Side-chain edits to a minibinder against a clostridial plasmid stabilization protein

An arginine, long and positively charged, stands at one end of a largely helical site on a plasmid stabilization system protein from Clostridia. Alanines, leucines and an isoleucine form the middle of the site, and aspartates lie at the other end. The binder is a 76-residue helical miniprotein. All structures and outcomes here are model predictions, and experiments might show different effects on binding.

Target sequence: MQYRLRVTREASEDVTGLAGYIARKFANIDAALNFLDKYDKEVQRLTNFPFGYRGVSFEYRGYEIRIKSFGTYNVFFTVDIAEKQVFVLRVLKDRQDWKTILGSQDEYHFE

Starting binder sequence: MTADEKKALLRRYIRELSVIVAENPQFPPATLKKIRHIIILLKGELADLENNPGGEVEAELIFALYELGLRVARGE

A model of the two together, with the target as the first chain:
Amino acid sequence: MQYRLRVTREASEDVTGLAGYIARKFANIDAALNFLDKYDKEVQRLTNFPFGYRGVSFEYRGYEIRIKSFGTYNVFFTVDIAEKQVFVLRVLKDRQDWKTILGSQDEYHFE
Amino acid sequence: MTADEKKALLRRYIRELSVIVAENPQFPPATLKKIRHIIILLKGELADLENNPGGEVEAELIFALYELGLRVARGE
Repeated sequence: MQYRLRVTREASEDVTGLAGYIARKFANIDAALNFLDKYDKEVQRLTNFPFGYRGVSFEYRGYEIRIKSFGTYNVFFTVDIAEKQVFVLRVLKDRQDWKTILGSQDEYHFE
Repeated sequence: MTADEKKALLRRYIRELSVIVAENPQFPPATLKKIRHIIILLKGELADLENNPGGEVEAELIFALYELGLRVARGE
């Protein structure tokens, strides 16, 4: 069973910023490319079994926001069971204050 | 190199690599993915300059990203 993946502009900007930070901080383009490759694989896995991840105490448009971790990063997403869609809302480092970020954001933009 | 010159260079490199991807769908999927990831990194540098004009985006990183994109497109 495979869900369709929808990624918000906000999540895309998060990923771009994280990859750029890795490239600059470690002077290592390969590390940044590996991060992007791993991110792509992790979000693809969401489309196969999105229910295997716990919710957090926030919702987007009535959908529970769930969390998938990989390395030191967290993917925040919602699942629309009726339409078989996964919406990736944000991608943040695990030490970012995601509670404040998710709690203060009520609109997302799809590209 | 000034921030404006760096932005212009980044926009040009993003456009050129994007055209390569669009015009060469016959490239191996792994090759196209790698070029797209390099474009993402270039876009990130551009966004940093646009959001922080006094920030320090190194020209050497911009050149290295573009050169790697061209090497990948050549099959190297």

In the starting model, the binder's second helix lies along the site. Its E45 forms a salt bridge with target R24, while its I40 and L41 cover the nonpolar middle. Binder K34 rests against target L33, binder K33 pairs with target D37, and binder H37 hydrogen-bonds to target D40. From the third helix, L61 and L65 meet target I29. Each candidate carries one binder edit and is compared with the incumbent, the best design up to that point.

(1) K33->E leaves the modelled interaction about as strong as before. The lysine, in the second helix, forms a salt bridge with target D37; the glutamate gives that up and puts a negative charge near target D40. Tolerance of this reversal suggests that the bridge contributes little, perhaps because water screens charges here. The starting design remains the incumbent.

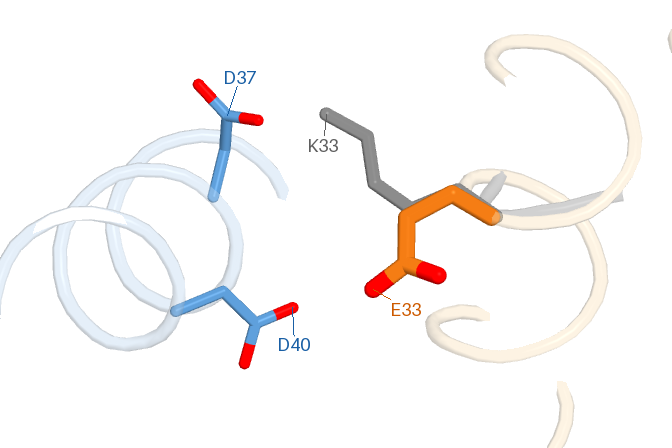
K33->E beside target D37 and D40, with the old side chain in gray, the new one in orange and target residues in blue. Each close-up shows one of several predicted models, with close polar atoms joined by dashes; the text goes by what most predictions agree on, which may be fewer bonds.

(2) With A64->V, the binder is about as likely to bind, by the model. Alanine at this third-helix position only grazes target I29, and so does valine. The added methyl groups apparently find little further surface to cover, and the edit is not kept.

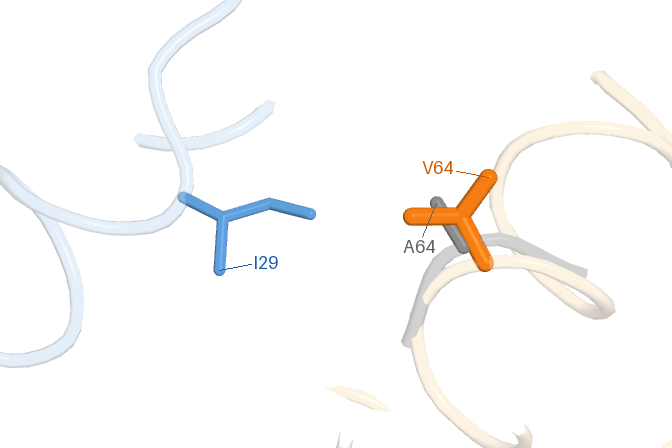
A64->V shown with target I29.

(3) L41->A makes the modelled interaction much weaker. The leucine projects from the second helix into a nonpolar patch formed by target A19, A32, L33 and L36. With alanine there, the model cannot place the binder reliably. A single methyl group is probably too short to fill the space among these side chains, so leucine stays.

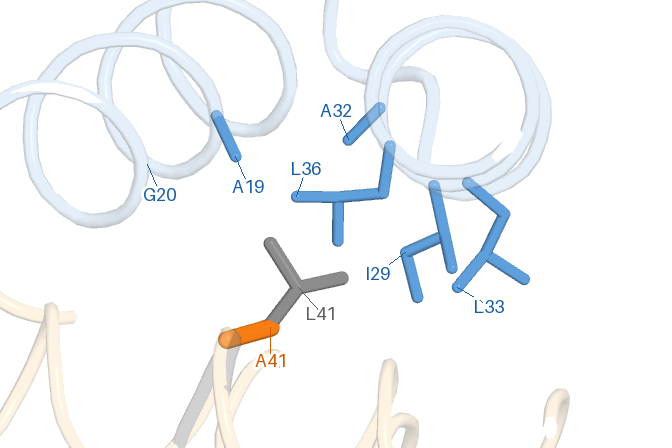
L41->A laid onto the earlier design's pose, with target A19, G20, I29, A32, L33 and L36.

(4) The E45->R candidate is far less likely to bind, by the model. The glutamate, further along the second helix, lies against target R24 and forms a salt bridge with it, whereas the arginine variant has no dependable docked position. A plausible cause is that a bulky positive side chain now confronts the target's own arginine. The edit is discarded.

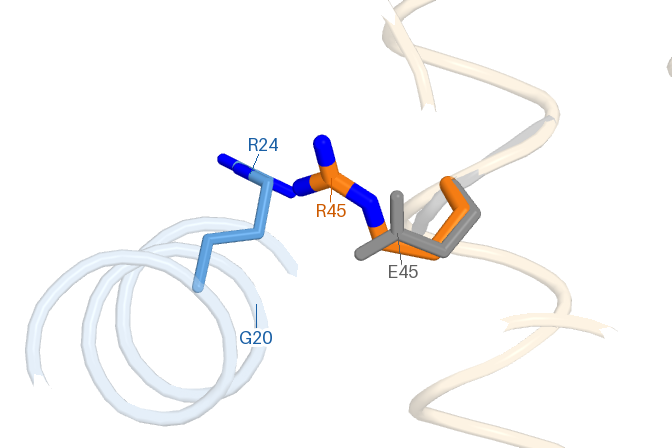
E45->R laid onto the earlier design's pose, with target G20 and R24.

(5) K34->R strengthens the modelled interaction. Both lysine and arginine lean against target L33 from the early part of the second helix, so the contacts do not explain the gain. Arginine keeps the positive charge and ends in a broader, flat group, which may cover the leucine more fully. This candidate becomes the incumbent, and R34 is carried forward.

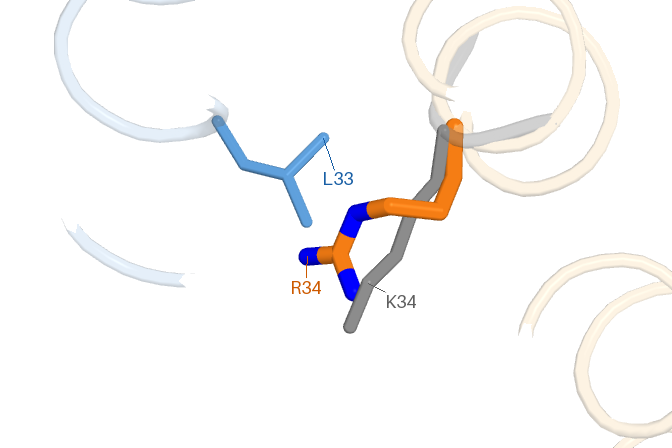
K34->R shown with target L33.

(6) After L41->G, the modelled interaction is much weaker. Glycine removes the whole side chain that sits among target A19, A32, L33 and L36, and the binder's placement becomes uncertain. Glycine can also destabilize a helix, but alanine favors helices and fares poorly too, so lost nonpolar filling is the likelier shared cause. The incumbent stands.

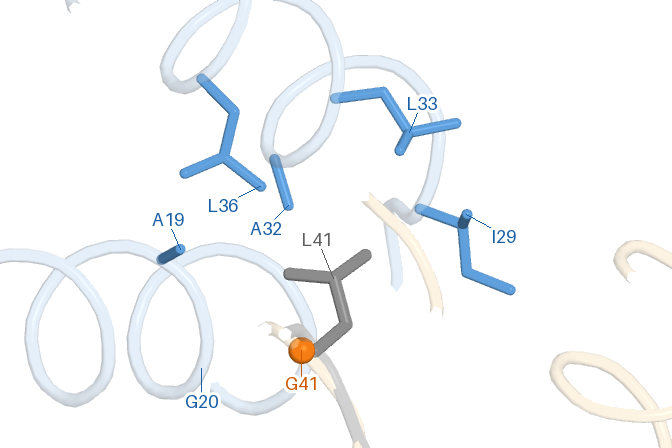
L41->G laid onto the earlier design's pose, with target A19, G20, I29, A32, L33 and L36.

(7) By the model, I38->A leaves the binder far less likely to bind. This second-helix isoleucine only brushes target L33, yet the alanine variant yields no trustworthy docked arrangement. So light a contact hardly accounts for the result. The isoleucine may instead support the binder's own fold or the neighboring interface side chains, and it is retained.

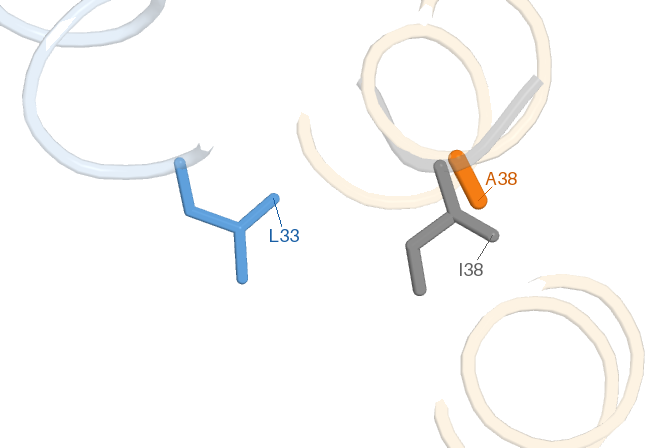
I38->A shown with target L33.

(8) L61->V weakens the modelled interaction sharply. In the incumbent, this third-helix leucine reaches both R24 and I29 of the target, while the shorter valine holds on to neither. Binder E45 and D48 also stop lying against target R24. This suggests that the leucine's reach helps seat the arginine against the binder, and the edit is dropped.

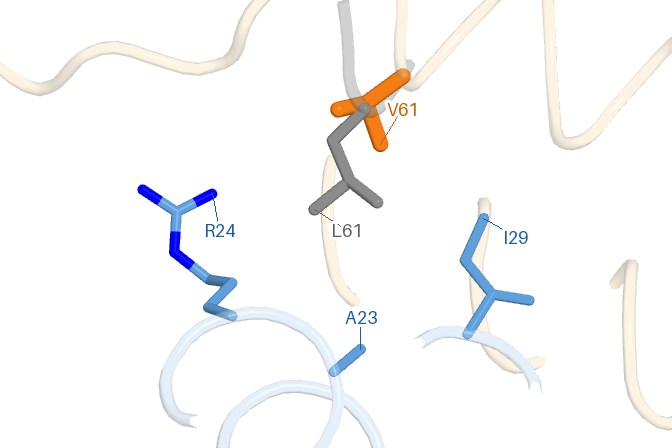
L61->V shown with target A23, R24 and I29.

(9) The binder carrying E56->G is much less likely to bind, by the model. Position 56 lies in the loop between the second and third helices, and neither residue makes lasting contact with the target, so the contacts offer no explanation. One possibility is that another glycine in an already glycine-rich loop loosens the arrangement of the helices. Glutamate stays.

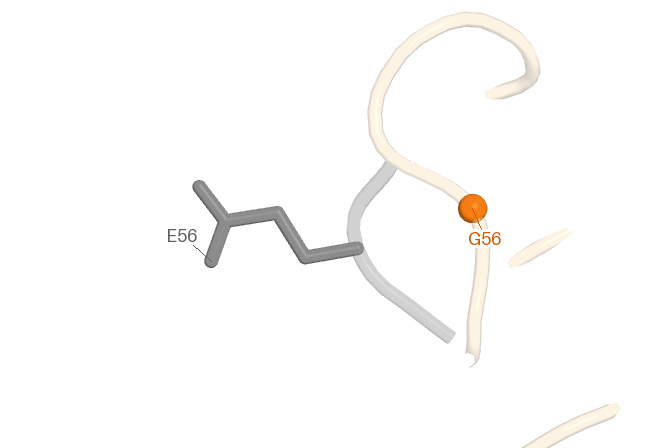
E56->G in the binder loop, with no target residue close enough to be drawn.

(10) D48->F makes the modelled interaction much stronger. In the incumbent, this aspartate near the end of the second helix touches target R24 and forms a salt bridge with it. Phenylalanine gives up the charge pair but still lies against the arginine. An aromatic ring can shelter an arginine's aliphatic stem and attract its positive head, which may be worth more than an exposed salt bridge. Elsewhere, binder R34 gains a salt bridge with target D37, which could also contribute. The new incumbent carries R34 and F48.

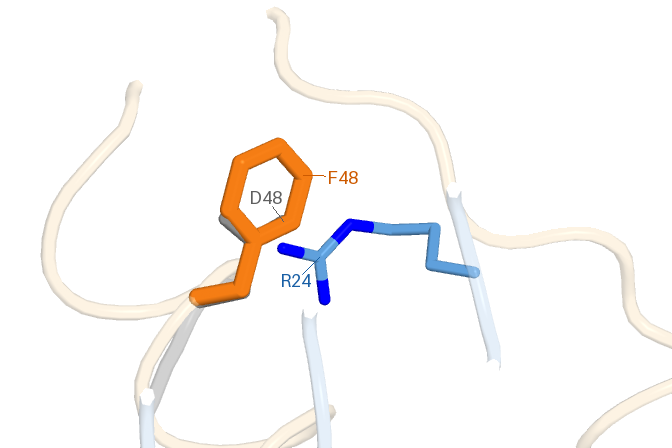
D48->F shown with target R24.

(11) With E45->Q, the binder is more likely to bind, by the model. The glutamate's salt bridge with target R24 gives way to a hydrogen bond, and the side chain still rests against the arginine. Glutamine also hydrogen-bonds to the backbone of target G20, plausibly because its amide can donate a hydrogen bond where a carboxylate cannot. Binder L41 now reaches target A23, and binder A64 meets target F26. Taken with the arginine variant, this suggests that position 45 needs a compatible polar partner for R24, though not necessarily a negative one. Q45 joins R34 and F48 in the incumbent.

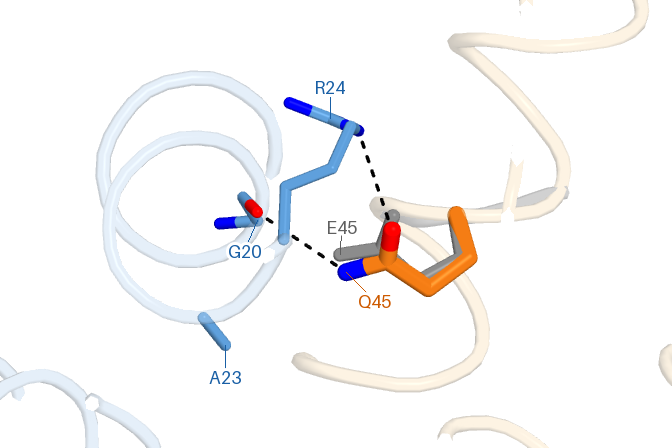
E45->Q shown with target G20, A23 and R24.

(12) The modelled interaction becomes far weaker with I40->D. The second-helix isoleucine lies against target T16 and L36, which the aspartate only skims. Binder K33 also loses its salt bridge with target D37, binder L41 parts from target A23, and binder A64 from target F26. A short, charged side chain seems a poor substitute on this largely nonpolar surface, and the edit is not adopted.

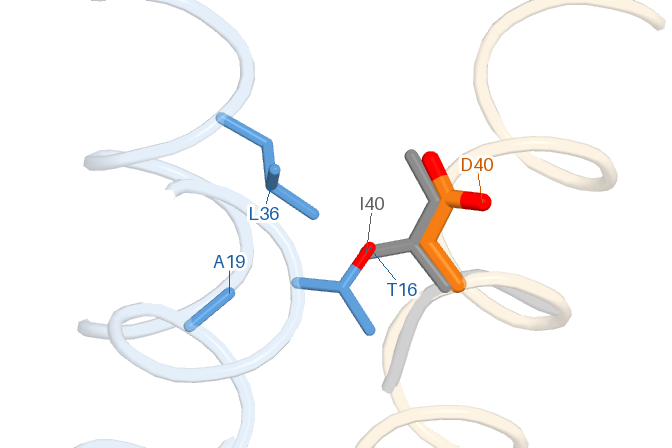
I40->D shown with target T16, A19 and L36.

(13) E58->D leaves the binder no more or less likely to bind, by the model. Neither glutamate nor aspartate at this loop position keeps in contact with the target. The edit preserves the charge and shortens the side chain by one carbon, which the loop appears to accommodate. The incumbent is unchanged.

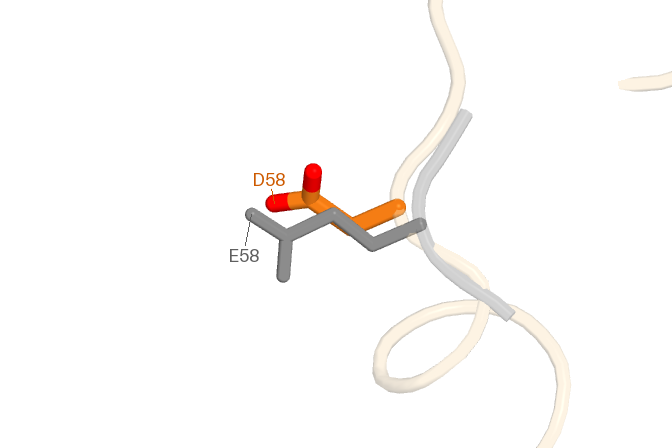
E58->D in the binder loop, with no target residue close enough to be drawn.

(14) For L41->Y, the modelled interaction is much weaker. The incumbent's leucine nestles among target A19, A23, A32, L33 and L36. The tyrosine variant docks differently, with its ring against target E13, T16 and G17. The original patch probably cannot accept a large, rigid ring with a polar tip. With smaller and larger replacements both faring poorly, the position appears to demand a close fit, and leucine is kept.

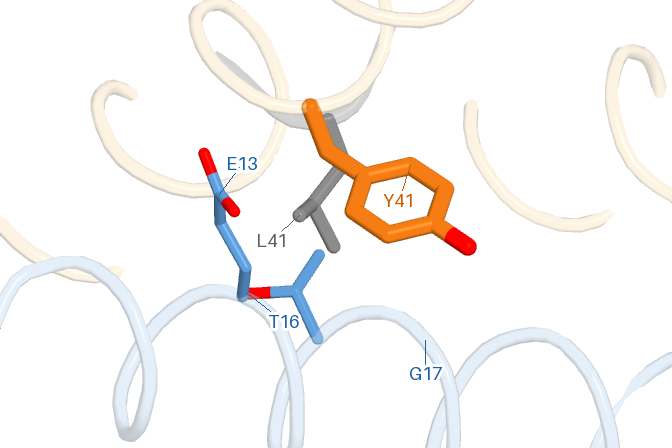
L41->Y with target E13, T16 and G17, the old binder laid onto the new pose.

(15) L65->Y gives a candidate far less likely to bind, by the model. The third-helix leucine touches target I29, and tyrosine keeps that contact while extending to target A23. However, binder L41 loses target A23, binder L61 loses target I29, and binder A64 loses target F26. The ring seems to gain its own contact by crowding its neighbors off the target. The incumbent keeps L65.

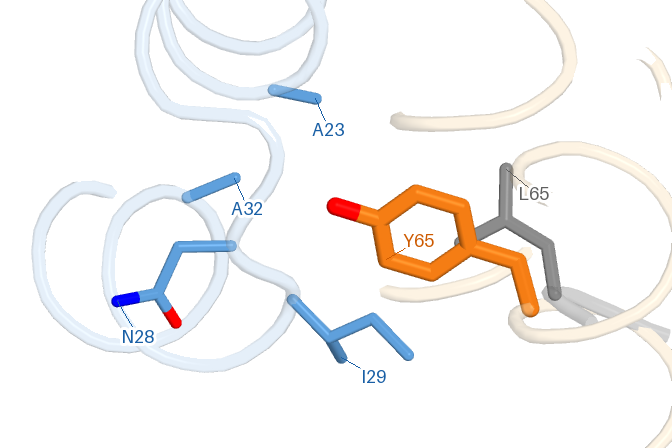
L65->Y shown with target A23, N28, I29 and A32.

(16) K43->R has no appreciable effect on the modelled interaction. Lysine and arginine each make only glancing contact with target T16 from the second helix. The same exchange helps at position 34, but here the larger head group apparently has little to lie against. The edit is not carried forward.

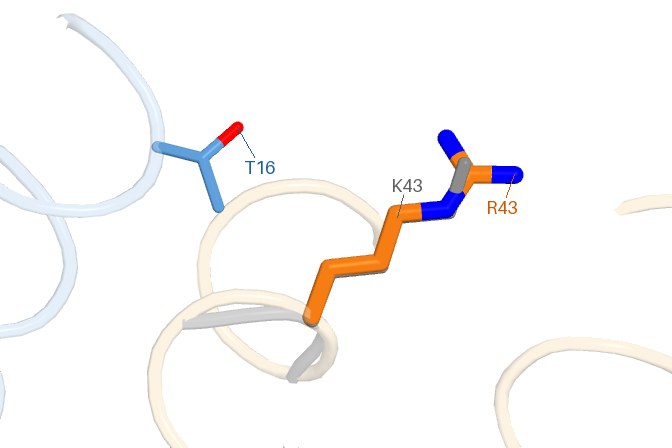
K43->R shown with target T16.

(17) With R15->Y, the modelled interaction is essentially level with the incumbent's. Position 15 lies in the first helix, where neither side chain engages the target consistently. The contact between binder A64 and target F26 disappears without evident cost, which suggests that it is a minor one. The incumbent is retained.

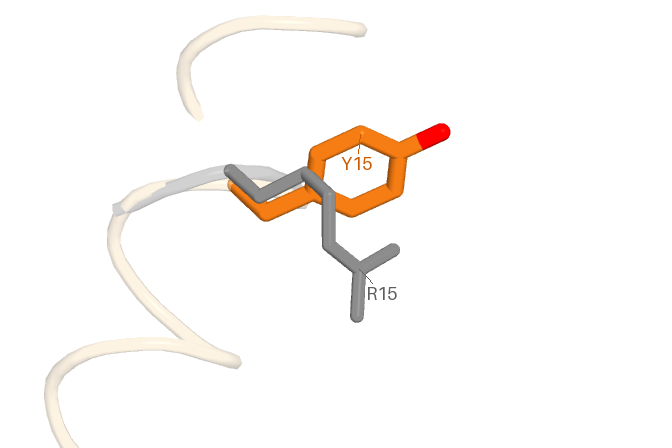
R15->Y in the first helix, with no target residue close enough to be drawn.

(18) I40->S leaves the binder much less likely to bind, by the model. Serine scarcely reaches target T16 and L36, both of which the isoleucine covers, and the contacts of binder L41 with target A23 and binder A64 with target F26 are lost. Because neutral serine fares poorly just as aspartate does, the common cause is probably missing nonpolar bulk rather than charge alone. The edit is discarded.

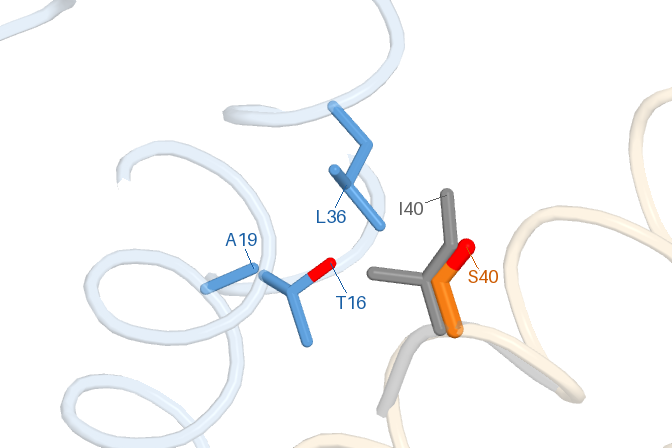
I40->S shown with target T16, A19 and L36.

The best design overall is candidate 11, which combines K34->R, D48->F and E45->Q. By the model, it is far more likely to bind than the starting design, and its interface is predicted with confidence.

Final binder sequence: MTADEKKALLRRYIRELSVIVAENPQFPPATLKRIRHIIILLKGQLAFLENNPGGEVEAELIFALYELGLRVARGE

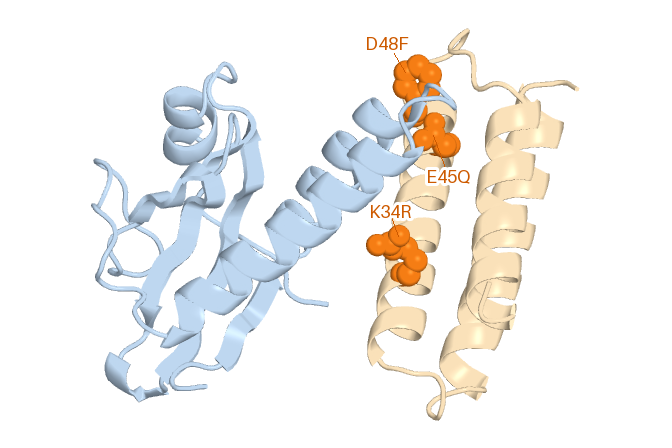
The final complex, with the target in pale blue, the binder in pale orange and the side chains that differ from the start as orange spheres.

The predictions favor a binder that fits the target's nonpolar middle closely with aliphatic side chains. Binder position 41 needs leucine's size and shape among target A19, A23, A32, L33 and L36, and position 40 needs nonpolar bulk, such as isoleucine, against target T16 and L36. Leucines at binder positions 61 and 65 cover target I29, with L61 also reaching target R24.

Around target R24, the predictions favor neutral partners over the original acids: an aromatic ring at binder position 48 and a hydrogen-bonding amide at position 45, accompanied by a hydrogen bond from the backbone of binder G44. At the acidic end, arginine is preferred at binder position 34, where it covers target L33 and pairs with target D37. Binder H37 meets target L36, D37 and D40, although no edit tests its importance.

The edits to avoid, by the model, are a positive charge at binder position 45, short polar residues at 40, shortened side chains at 41 or 61, and tyrosine at 41 or 65. Binder I38 and E56 are also best preserved despite having little or no contact with the target, whereas positions 15, 33, 43, 58 and 64 tolerate the substitutions tried without a predicted gain.